# Recognizing a strand edge and its neighbouring helix on a YbaB/EbfC protein

An exposed β-strand offers backbone hydrogen bonds to almost any peptide that lines up beside it. The harder problem is to suit the side chains around it, here a mixture of charged and aliphatic groups, flanked by polar loops and a helix. The target is a bacterial DNA-binding protein of the YbaB/EbfC family, and the binder is an antibody Fv.

Target sequence: MFDKLKKLKQLKQIRDSVGGEKVEVLDQGVKVIINGQMQIQEIKLNSELSTEDQERILKDLINRAMSQIQMKIASKVSGMTGFGM

Starting design: VH: QVQLQESGPGLVKPSETLSLTCTVSGGSVKYDYWNWIRQPPGKGLEWIGYVYGSDSTNYNPSLKSRVSVSVDTSKNQFSLNLGSVTAADTAVYYCARAPGIVIYSDDSYSSQTAAYWGQGTLVTVSS VL: QSALTQPASVSGSPGQSITISCTGTSSDIGRYGLVSWYQQHPGKAPKLMIYDVSNRPSGVSNRFSGSKSGNTASLTISGLQAEDEADYYCSSTDSGSDIVFGGGTKLTVL

In silico complex, binder last:
Amino acid sequence: MFDKLKKLKQLKQIRDSVGGEKVEVLDQGVKVIINGQMQIQEIKLNSELSTEDQERILKDLINRAMSQIQMKIASKVSGMTGFGM
Amino acid sequence: QVQLQESGPGLVKPSETLSLTCTVSGGSVKYDYWNWIRQPPGKGLEWIGYVYGSDSTNYNPSLKSRVSVSVDTSKNQFSLNLGSVTAADTAVYYCARAPGIVIYSDDSYSSQTAAYWGQGTLVTVSS
Amino acid sequence: QSALTQPASVSGSPGQSITISCTGTSSDIGRYGLVSWYQQHPGKAPKLMIYDVSNRPSGVSNRFSGSKSGNTASLTISGLQAEDEADYYCSSTDSGSDIVFGGGTKLTVL
């Protein structure tokens, strides 16, 4: 049964095709960059903020970036399979 | 949290320069996008321009020839200058802070969500 | 600069659902995809209700929801209440960096 190998090849092609996609989010000097392979590329902190504020902002930025990169991937994958809406 | 307050003259004569200042507390003007947005009485919102990182500006093309936005980091303020005003520039002027998102791809673009607004100040252009 | 198109007014009865549309082009909503919605009561600054098409800021009721299809974004308010009576503006990015607003929609609760 090689149906799983065909699916793995398709998943790898999708992953490679989205690797150039990036989302950068920033708020109050805190920055997060996430790519289409769901890897955090960069975190920049702002030492002028309290630790509590940095933690809260960083959590919000990571969640926002994850949401947006997932939406971008879904849109790109839909185009690759011939599904538009 | 972050608070913004507009200040400046409420009355400006035609052909003069409209100058406003936004004072920021609970955050620093050297980070993020700092916007000016206006609303003529009874009308909709119009984006004027922003400054990012103290010195990177972008302006509404319809106003670009008359507008500048600047930052004073020592006072934690950013300012609007709109030259050669007419009665059409009568509006409530808002300053706003927008966290940013940038999507990098073949279709790279930015977006700003104005989450923090000042209360607004009415500027009337009248002789 | 192109503006986003909104109906001038919409109305609904308490408890009903209403939808406000925001129509742009393939160069703003249709391409860049990120839409925000603002509520403005008379004499007050706009308040952010929806960002990134469908996300609610902390403190915004789940009666407010957002969606997008093609070049059109929609704000839906369920369980309509008297305090929802306000002006509503959509916003998006034009030309990759310029901010544009819709013309605004007056919501009346009857």
């Amino acid at each position: 049964m090689f149906d799983k190998l065909k699916k793995l090849k398709q998943l790898k092609q999708i992953r490679d095709s989205v690797g150039g996609e990036k989302v950068e989010v920033l708020d109050q000097g805190v920055k997060v960059i996430i790519n289409g392979q769901m890897q955090i590329q960069e975190i920049k902190l702002n030492s002028e903020l309290s630790t509590e504020d940095q933690e809260r902002i960083l959590k919000d930025l990571i969640n926002r970036a994850m949401s947006q990169i997932q939406m971008k991937i879904a849109s790109k994958v839909s185009g690759m399979t011939g599904f538009g809406m | 949290q972050v608070q913004l307050q507009e200040s400046g003259p409420g009355l400006v004569k035609p052909s003069e320069t409209l100058s406003l200042t936004c004072t920021v507390s609970g955050g620093s003007v050297k980070y993020d996008y700092w916007n000016w947005i206006r609303q003529p009485p009874g009308k909709g919102l119009e984006w004027i321009g922003y400054v990012y990182g103290s010195d990177s500006t972008n302006y509404n093309p319809s106003l670009k020839s008359r507008v500048s936005v600047s930052v004073d980091t020592s006072k934690n303020q950013f300012s609007l200058n709109l030259g050669s005003v007419t009665a059409a520039d009568t509006a409530v002027y808002y300053c706003a802070r927008a966290p940013g998102i940038v999507i990098y791809s073949d279709d790279s673009y930015s977006s700003q969500t104005a989450a923090y607004w000042g209360q607004g100040t009415l500027v009337t252009v009248s002789s | 600069q192109s503006a986003l198109t909104q109906p001038a007014s919409v109305s609904g009865s308490p408890g009903q659902s209403i939808t406000i549309s925001c129509t742009g082009t393939s160069s703003d909503i249709g391409r860049y995809g990120l839409v925000s919605w603002y509520q403005q009561h008379p004499g007050k600054a706009p308040k952010l209700m929806i960002y990134d098409v469908s996300n609610r800021p902390s403190g915004v009721s789940n009666r407010f929801s957002g969606s997008k299809s093609g070049n059109t974004a929609s704000l839906t308010i369920s369980g309509l209440q008297a305090e929802d009576e306000a002006d509503y503006y959509c916003s998006s990015t034009d030309s990759g960096s310029d901010i544009v607003f819709g013309g605004g929609t007056k919501l009346t609760v009857l």

Every structure and binding outcome described here is computed, not measured. Numbering is sequential along each chain and follows no antibody scheme. Binder residues are marked heavy-chain or light-chain, and residues with no chain label belong to the target.

At the start, CDR-H3 pairs with the target strand at K22, E24 and L26. CDR-H1 meets the loops around Q28 and E48, and the light chain meets the helix at R64 and Q68. Each trial makes one or more swaps in the incumbent, the best design so far.

## The ends of the paired strand and their surroundings

Trial 1 combines heavy-chain P99T and G100K with light-chain S95D. The proline rests against D27, the glycine pairs with the backbone of L26, and the serine has no lasting target contact. With these swaps introduced, predicted affinity rises sharply, and all three are carried forward. The threonine stays against D27 and adds a hydrogen bond to R64, the lysine keeps the backbone pairing, and the aspartate finds no steady partner. The new hydroxyl and a positive charge near an acidic strand may both help, but their effects are not separated.

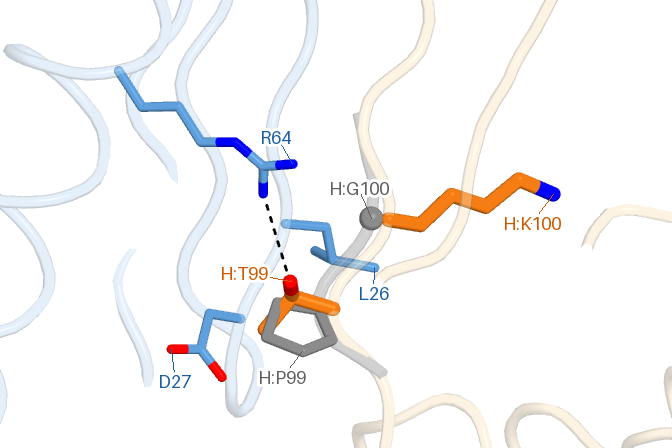
Heavy-chain G100K and P99T beside target L26, D27 and R64, with old side chains gray, new ones orange and target residues blue. Dashes in these pictures mark polar contacts in a single prediction; the discussion ignores those that don't recur across predictions.

Trial 2 makes heavy-chain S105Y, replacing a serine that hydrogen-bonds to E21 and K72. This sequence is predicted to bind far more loosely. The tyrosine lies against both residues without bonding to either, and packing on E24, L26 and E48 is lost elsewhere. The ring probably needs more room than this polar spot allows.

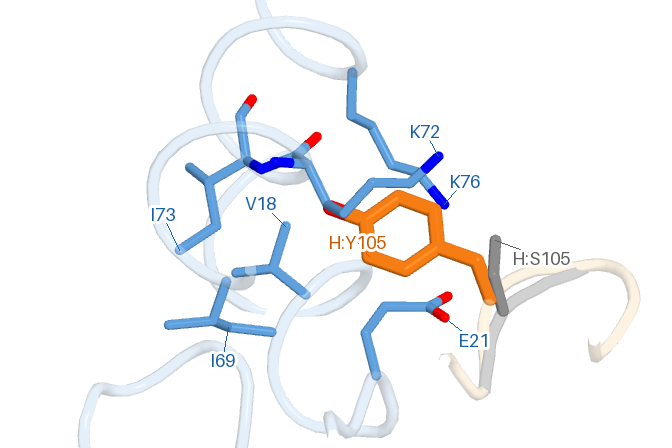
Heavy-chain S105Y among target residues including E21, I69 and K72.

In trial 3, light-chain D52T replaces an aspartate that forms a salt bridge with R64 and leans on Q68. The swap is likely to be highly detrimental to binding. Threonine only grazes Q68 and M71, and heavy-chain I101 loses touch with V23 and R64. Removing the arginine's countercharge is the probable cause, and new packing elsewhere on the helix does not compensate.

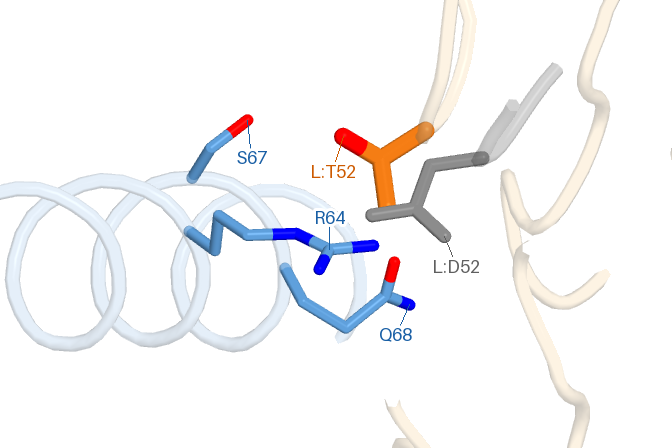
Light-chain D52T with target R64, S67 and Q68.

Trial 4 joins heavy-chain Y31F, T99F and Y104N. The first tyrosine hydrogen-bonds to N46 and E48, and the threonine to R64. The second tyrosine lies across K22 and E24, hydrogen-bonding to the latter. The combination greatly weakens modelled affinity. Both phenylalanines pack against the target and the asparagine keeps a backbone bond to K22, but all those side-chain hydrogen bonds disappear. Any of these losses could contribute.

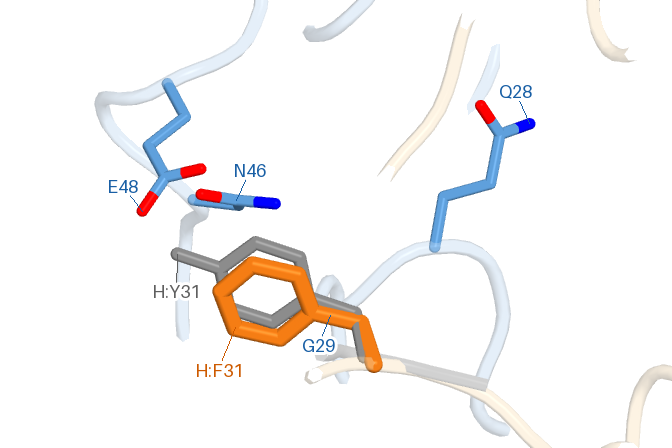
Heavy-chain Y31F with target Q28, G29, N46 and E48.

Trial 5 changes only the tyrosine over K22 and E24, through heavy-chain Y104D. With this swap introduced, computed affinity falls steeply. Aspartate merely brushes K22 and K72, and even the backbone bond is gone. A short carboxylate cannot replace the ring's surface, and repulsion from E24 may loosen the pairing further.

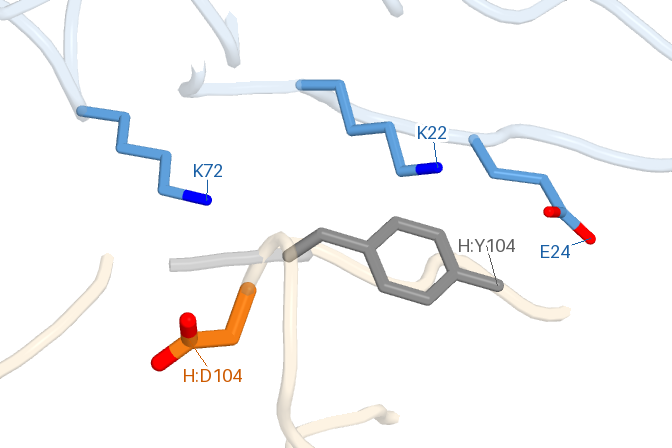
Heavy-chain Y104D with target K22, E24 and K72.

## The middle of the strand and the adjoining turn

Trial 6 pairs heavy-chain V102I and S108T. The valine shares a backbone hydrogen bond with E24, while the serine has no steady contact. This sequence is predicted to bind more tightly and becomes the incumbent. Isoleucine keeps the bond and also packs against E24, whereas the threonine remains uninvolved. The added nonpolar reach is the likelier explanation, although neither swap is tested alone.

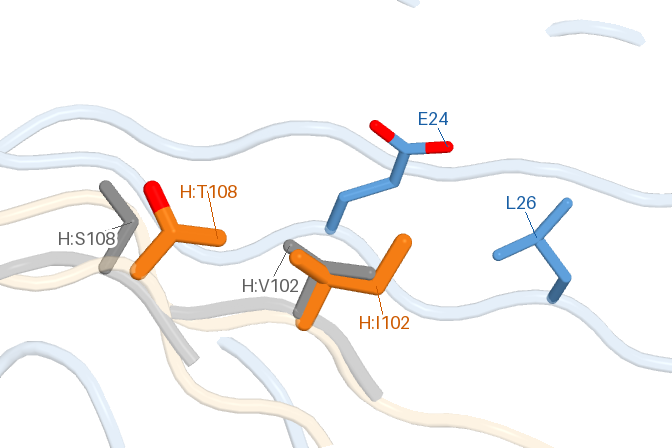
Heavy-chain V102I and S108T, shown with target E24 and L26.

Trial 7 makes heavy-chain D32Y. The aspartate sits near the like-charged D27 and hydrogen-bonds to the backbone of Q28. Relative to the incumbent, the swap is expected to harm binding severely. Tyrosine still touches Q28 but loses the hydrogen bond, and the salt bridge from heavy-chain R97 to D27 also breaks. Preserving this compact polar network seems to matter more than relieving the repulsion.

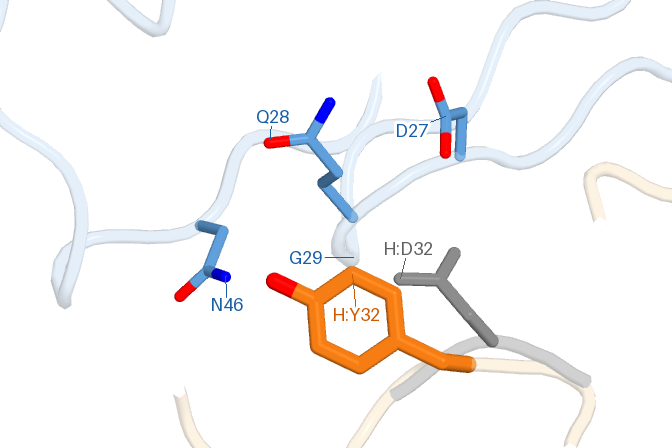
Heavy-chain D32Y with target D27, Q28, G29 and N46.

## The light chain and the helix

Trial 8 combines light-chain Y32N and D52E. The tyrosine has no regular target partner, and the aspartate both packs and pairs its charge with R64. Together the swaps weaken predicted affinity. Glutamate keeps the salt bridge without the packing, asparagine skims K72, and heavy-chain I101 and T113 lose their contacts with R64. The longer acid may disturb the arrangement around the arginine, though the other swap could share responsibility.

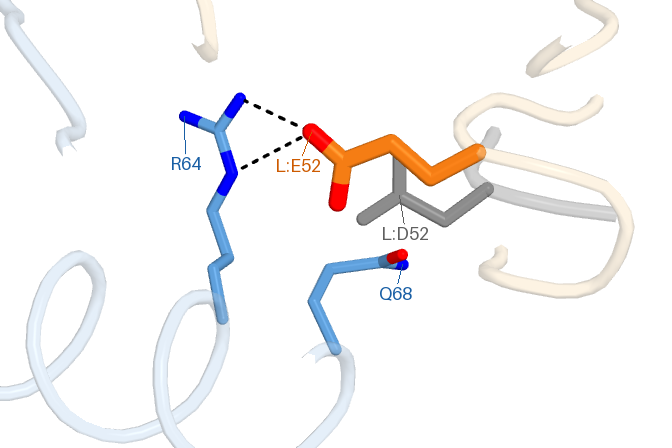
Light-chain D52E with target R64 and Q68.

Trial 9 alters that same unengaged tyrosine alone, as light-chain Y32F. With the swap introduced, predicted affinity holds about steady, and the incumbent stays. Phenylalanine makes no steady contact either, so the hydroxyl appears dispensable. Heavy-chain Y104 loses its packing on E24 and heavy-chain T113 its bond to R64, with no evident cost.

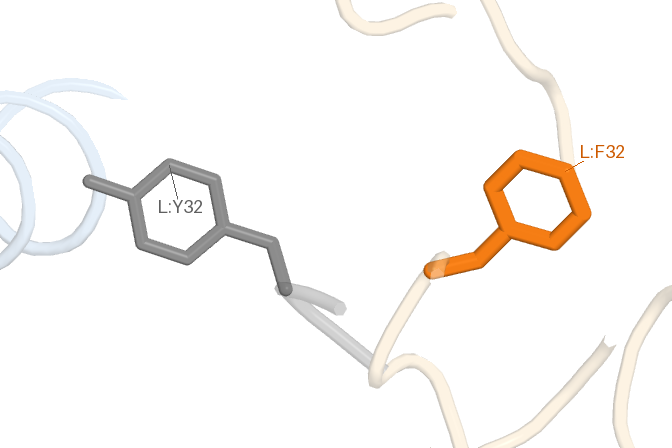
Light-chain Y32F, with the old binder overlaid on the new pose and no target residue near enough to draw.

## Along the CDR-H3 pairing

Trial 10 makes heavy-chain Y104K at the tyrosine covering K22 and E24. This sequence is predicted to bind more loosely. Lysine keeps the backbone bond to K22, but it neither reproduces the packing nor forms a salt bridge with E24. The penalty is milder than with aspartate, suggesting that charge matters here but cannot stand in for the phenol ring.

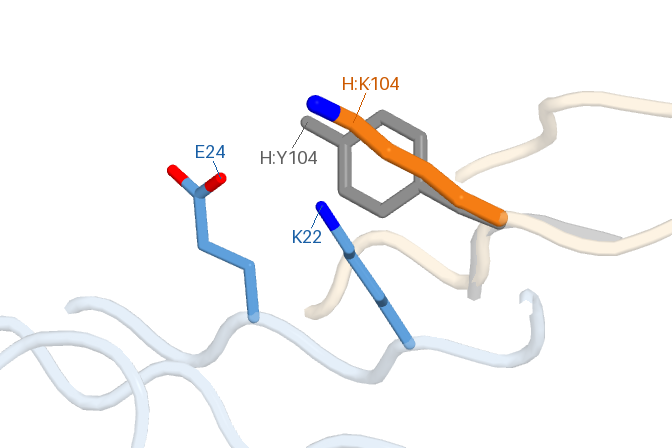
Heavy-chain Y104K with target K22 and E24.

Trial 11 brings together heavy-chain D32N and I101E with light-chain L34S. The aspartate bonds to Q28, the isoleucine nestles among V23, V25, R64 and Q68, and the leucine just reaches Q68. The set is likely to be detrimental to binding. Asparagine preserves the Q28 bond, and serine remains marginal. Glutamate gains a salt bridge to R64 and a hydrogen bond to Q68 but leaves V23, while heavy-chain T99 loses its R64 bond. The cost of stripping water from a carboxylate beside valines may outweigh its new bonds, though this swap is not isolated.

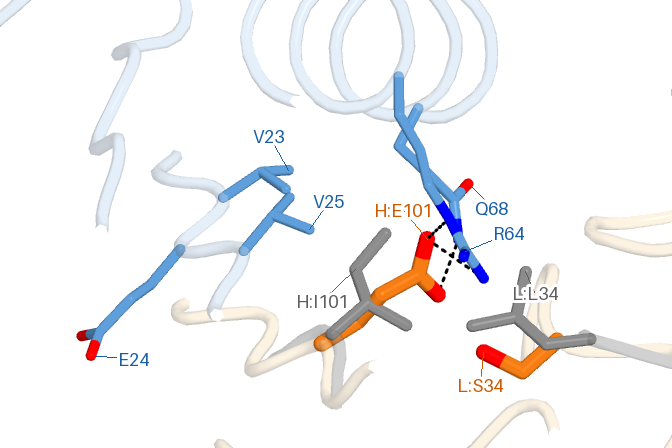
Heavy-chain I101E and light-chain L34S with target residues including V23, V25, R64 and Q68.

Trial 12 makes heavy-chain K100I, I101Y and T113Q. The lysine pairs with the L26 backbone, the isoleucine spans strand and helix, and the threonine hydrogen-bonds to R64. These swaps greatly weaken predicted affinity, and the binder can no longer be placed reliably. Tyrosine might overfill the space between strand and helix, but there are no trustworthy contacts to confirm it.

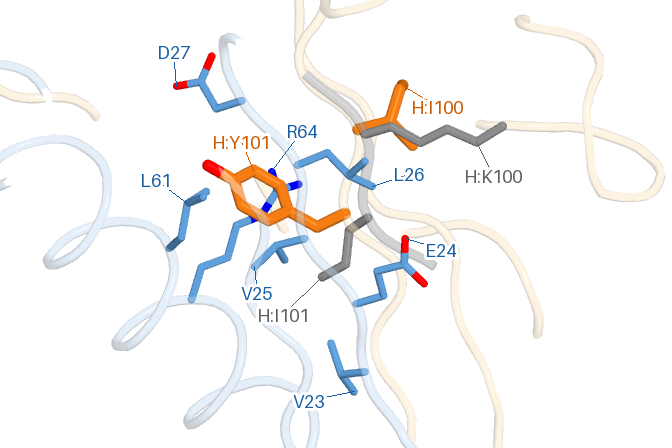
Heavy-chain I101Y and K100I overlaid on the earlier design's pose, near target V23, V25, L26 and R64.

Trial 13 restores two starting residues through heavy-chain T99P and I102V, and adds light-chain D28N. The threonine bonds to R64, the isoleucine packs against E24, and the aspartate has no steady contact. With these swaps introduced, modelled affinity drops sharply. Proline and valine give up those interactions, heavy-chain T113 also releases R64, and the asparagine stays disengaged. This supports, without proving, a role for the threonine and isoleucine in the earlier gains.

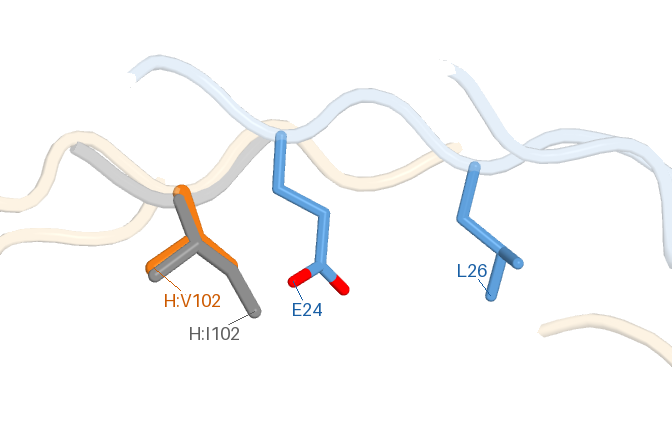
Heavy-chain I102V with target E24 and L26.

Trial 14 enlarges the isoleucine lying on E24, through heavy-chain I102W. This sequence is predicted to bind about as tightly as the incumbent, which is retained. Tryptophan keeps the backbone bond and the E24 packing, and extends to L26. The position seems to have room for bulk, with little to gain once E24 is covered.

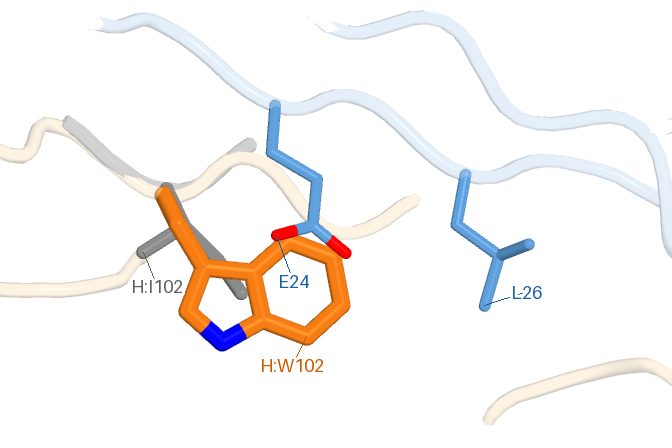
Heavy-chain I102W with target E24 and L26.

Trial 15 combines heavy-chain D32Q, K100G and Y104V. The outgoing residues bond to the backbones of Q28, L26 and K22 respectively, and the tyrosine also engages E24. The set is expected to be very damaging to binding. No dependable arrangement of the complex emerges, so contacts cannot explain the result, although it agrees with earlier losses on replacing this aspartate or this tyrosine.

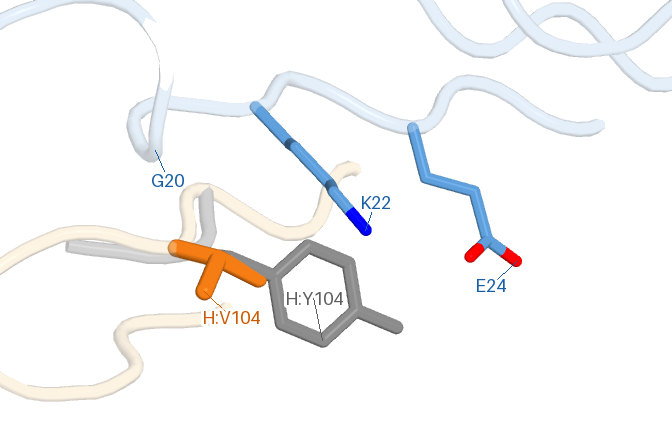
Heavy-chain Y104V with target G20, K22 and E24.

## The helix at M71 and the strand around D27

Trial 16 makes light-chain G33N at a glycine with no consistent target contact. The swap improves predicted affinity and is carried forward. The asparagine packs against M71 and hydrogen-bonds through its own backbone to Q68, which also gains a bond from light-chain D52. A broader hold on the helix plausibly outweighs the hydrogen bonds lost elsewhere, including that from heavy-chain T99 to R64.

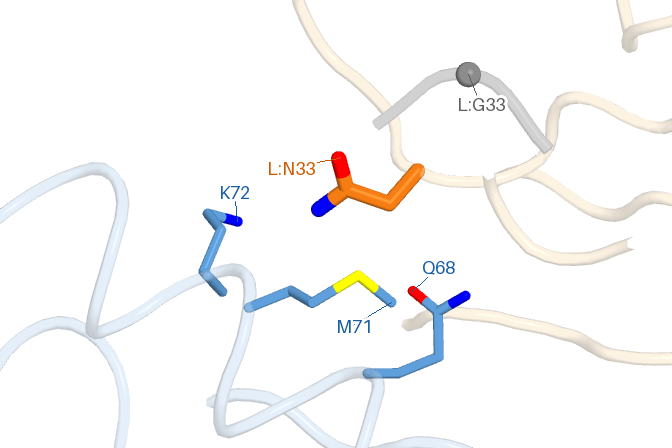
Light-chain G33N with target Q68, M71 and K72.

Trial 17 makes heavy-chain R97L, I102D and Y104W. The arginine forms a salt bridge with D27, the isoleucine covers E24, and the tyrosine spans K22 and E24. With these swaps introduced, computed affinity falls steeply. The binder's placement is too uncertain for contacts to be read. Removing a positive charge and adding a negative one beside an acidic strand is a plausible cause, but the tryptophan may also contribute.

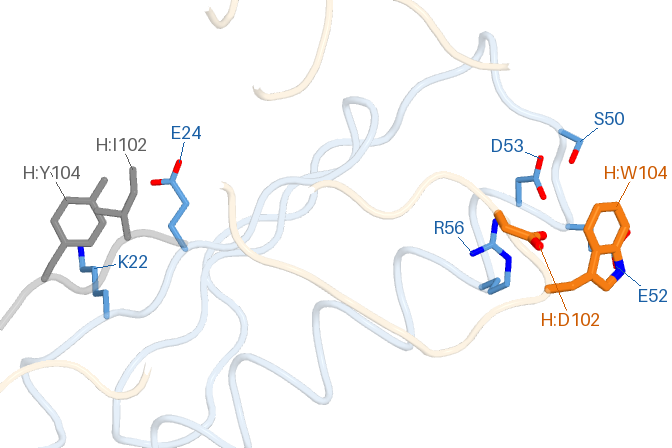
Heavy-chain Y104W and I102D overlaid on the earlier design's pose, with target residues including K22 and E24.

Trial 18 pairs heavy-chain D32W and K100M, replacing residues bonded to the backbones of Q28 and L26. This sequence is predicted to bind far more loosely. Methionine maintains the L26 pairing, while tryptophan lies against D27 and Q28 without the aspartate's hydrogen bond. As with tyrosine, a ring seems a poor substitute for that bond, though losing the lysine's charge may add to the cost.

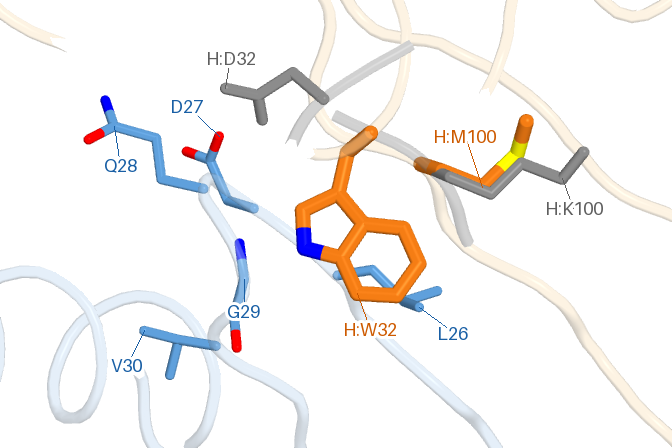
Heavy-chain D32W and K100M with target residues including L26, D27 and Q28.

## The interface as a whole

The best design is the one from trial 16, which is predicted to bind far better than the start. It carries heavy-chain P99T, G100K, V102I and S108T, with light-chain G33N and S95D.

Final design: VH: QVQLQESGPGLVKPSETLSLTCTVSGGSVKYDYWNWIRQPPGKGLEWIGYVYGSDSTNYNPSLKSRVSVSVDTSKNQFSLNLGSVTAADTAVYYCARATKIIIYSDDTYSSQTAAYWGQGTLVTVSS VL: QSALTQPASVSGSPGQSITISCTGTSSDIGRYNLVSWYQQHPGKAPKLMIYDVSNRPSGVSNRFSGSKSGNTASLTISGLQAEDEADYYCSSTDDGSDIVFGGGTKLTVL

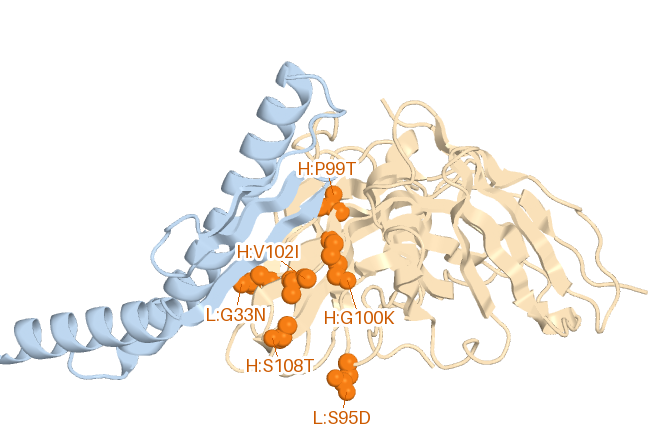
The final complex, with the target pale blue, the binder pale orange and side chains that differ from the start as orange spheres.

Along the strand, the predictions favor backbone pairing from heavy-chain positions 100, 102 and 104 to target L26, E24 and K22. Heavy-chain 102 does best with enough nonpolar bulk to cover E24, either isoleucine or tryptophan, and heavy-chain 104 with tyrosine. A small polar serine suits heavy-chain 105. Heavy-chain T99, K100 and the aliphatic I101 are also favored, though only on evidence from combined swaps.

At the turn and loops, the favored arrangement is polar: heavy-chain D32 bonds to the Q28 backbone, heavy-chain R97 pairs with D27, and heavy-chain K30 and Y31 engage E48. On the helix, the predictions favor the short acid of light-chain D52 against R64, with light-chain N33 reaching Q68 and M71.

They disfavor large rings at heavy-chain 32 and 105, removal of the countercharge to R64, and acids on the paired stretch of CDR-H3, most clearly at heavy-chain 104. The predicted gains come from modest additions that leave the strand pairing and salt bridges in place.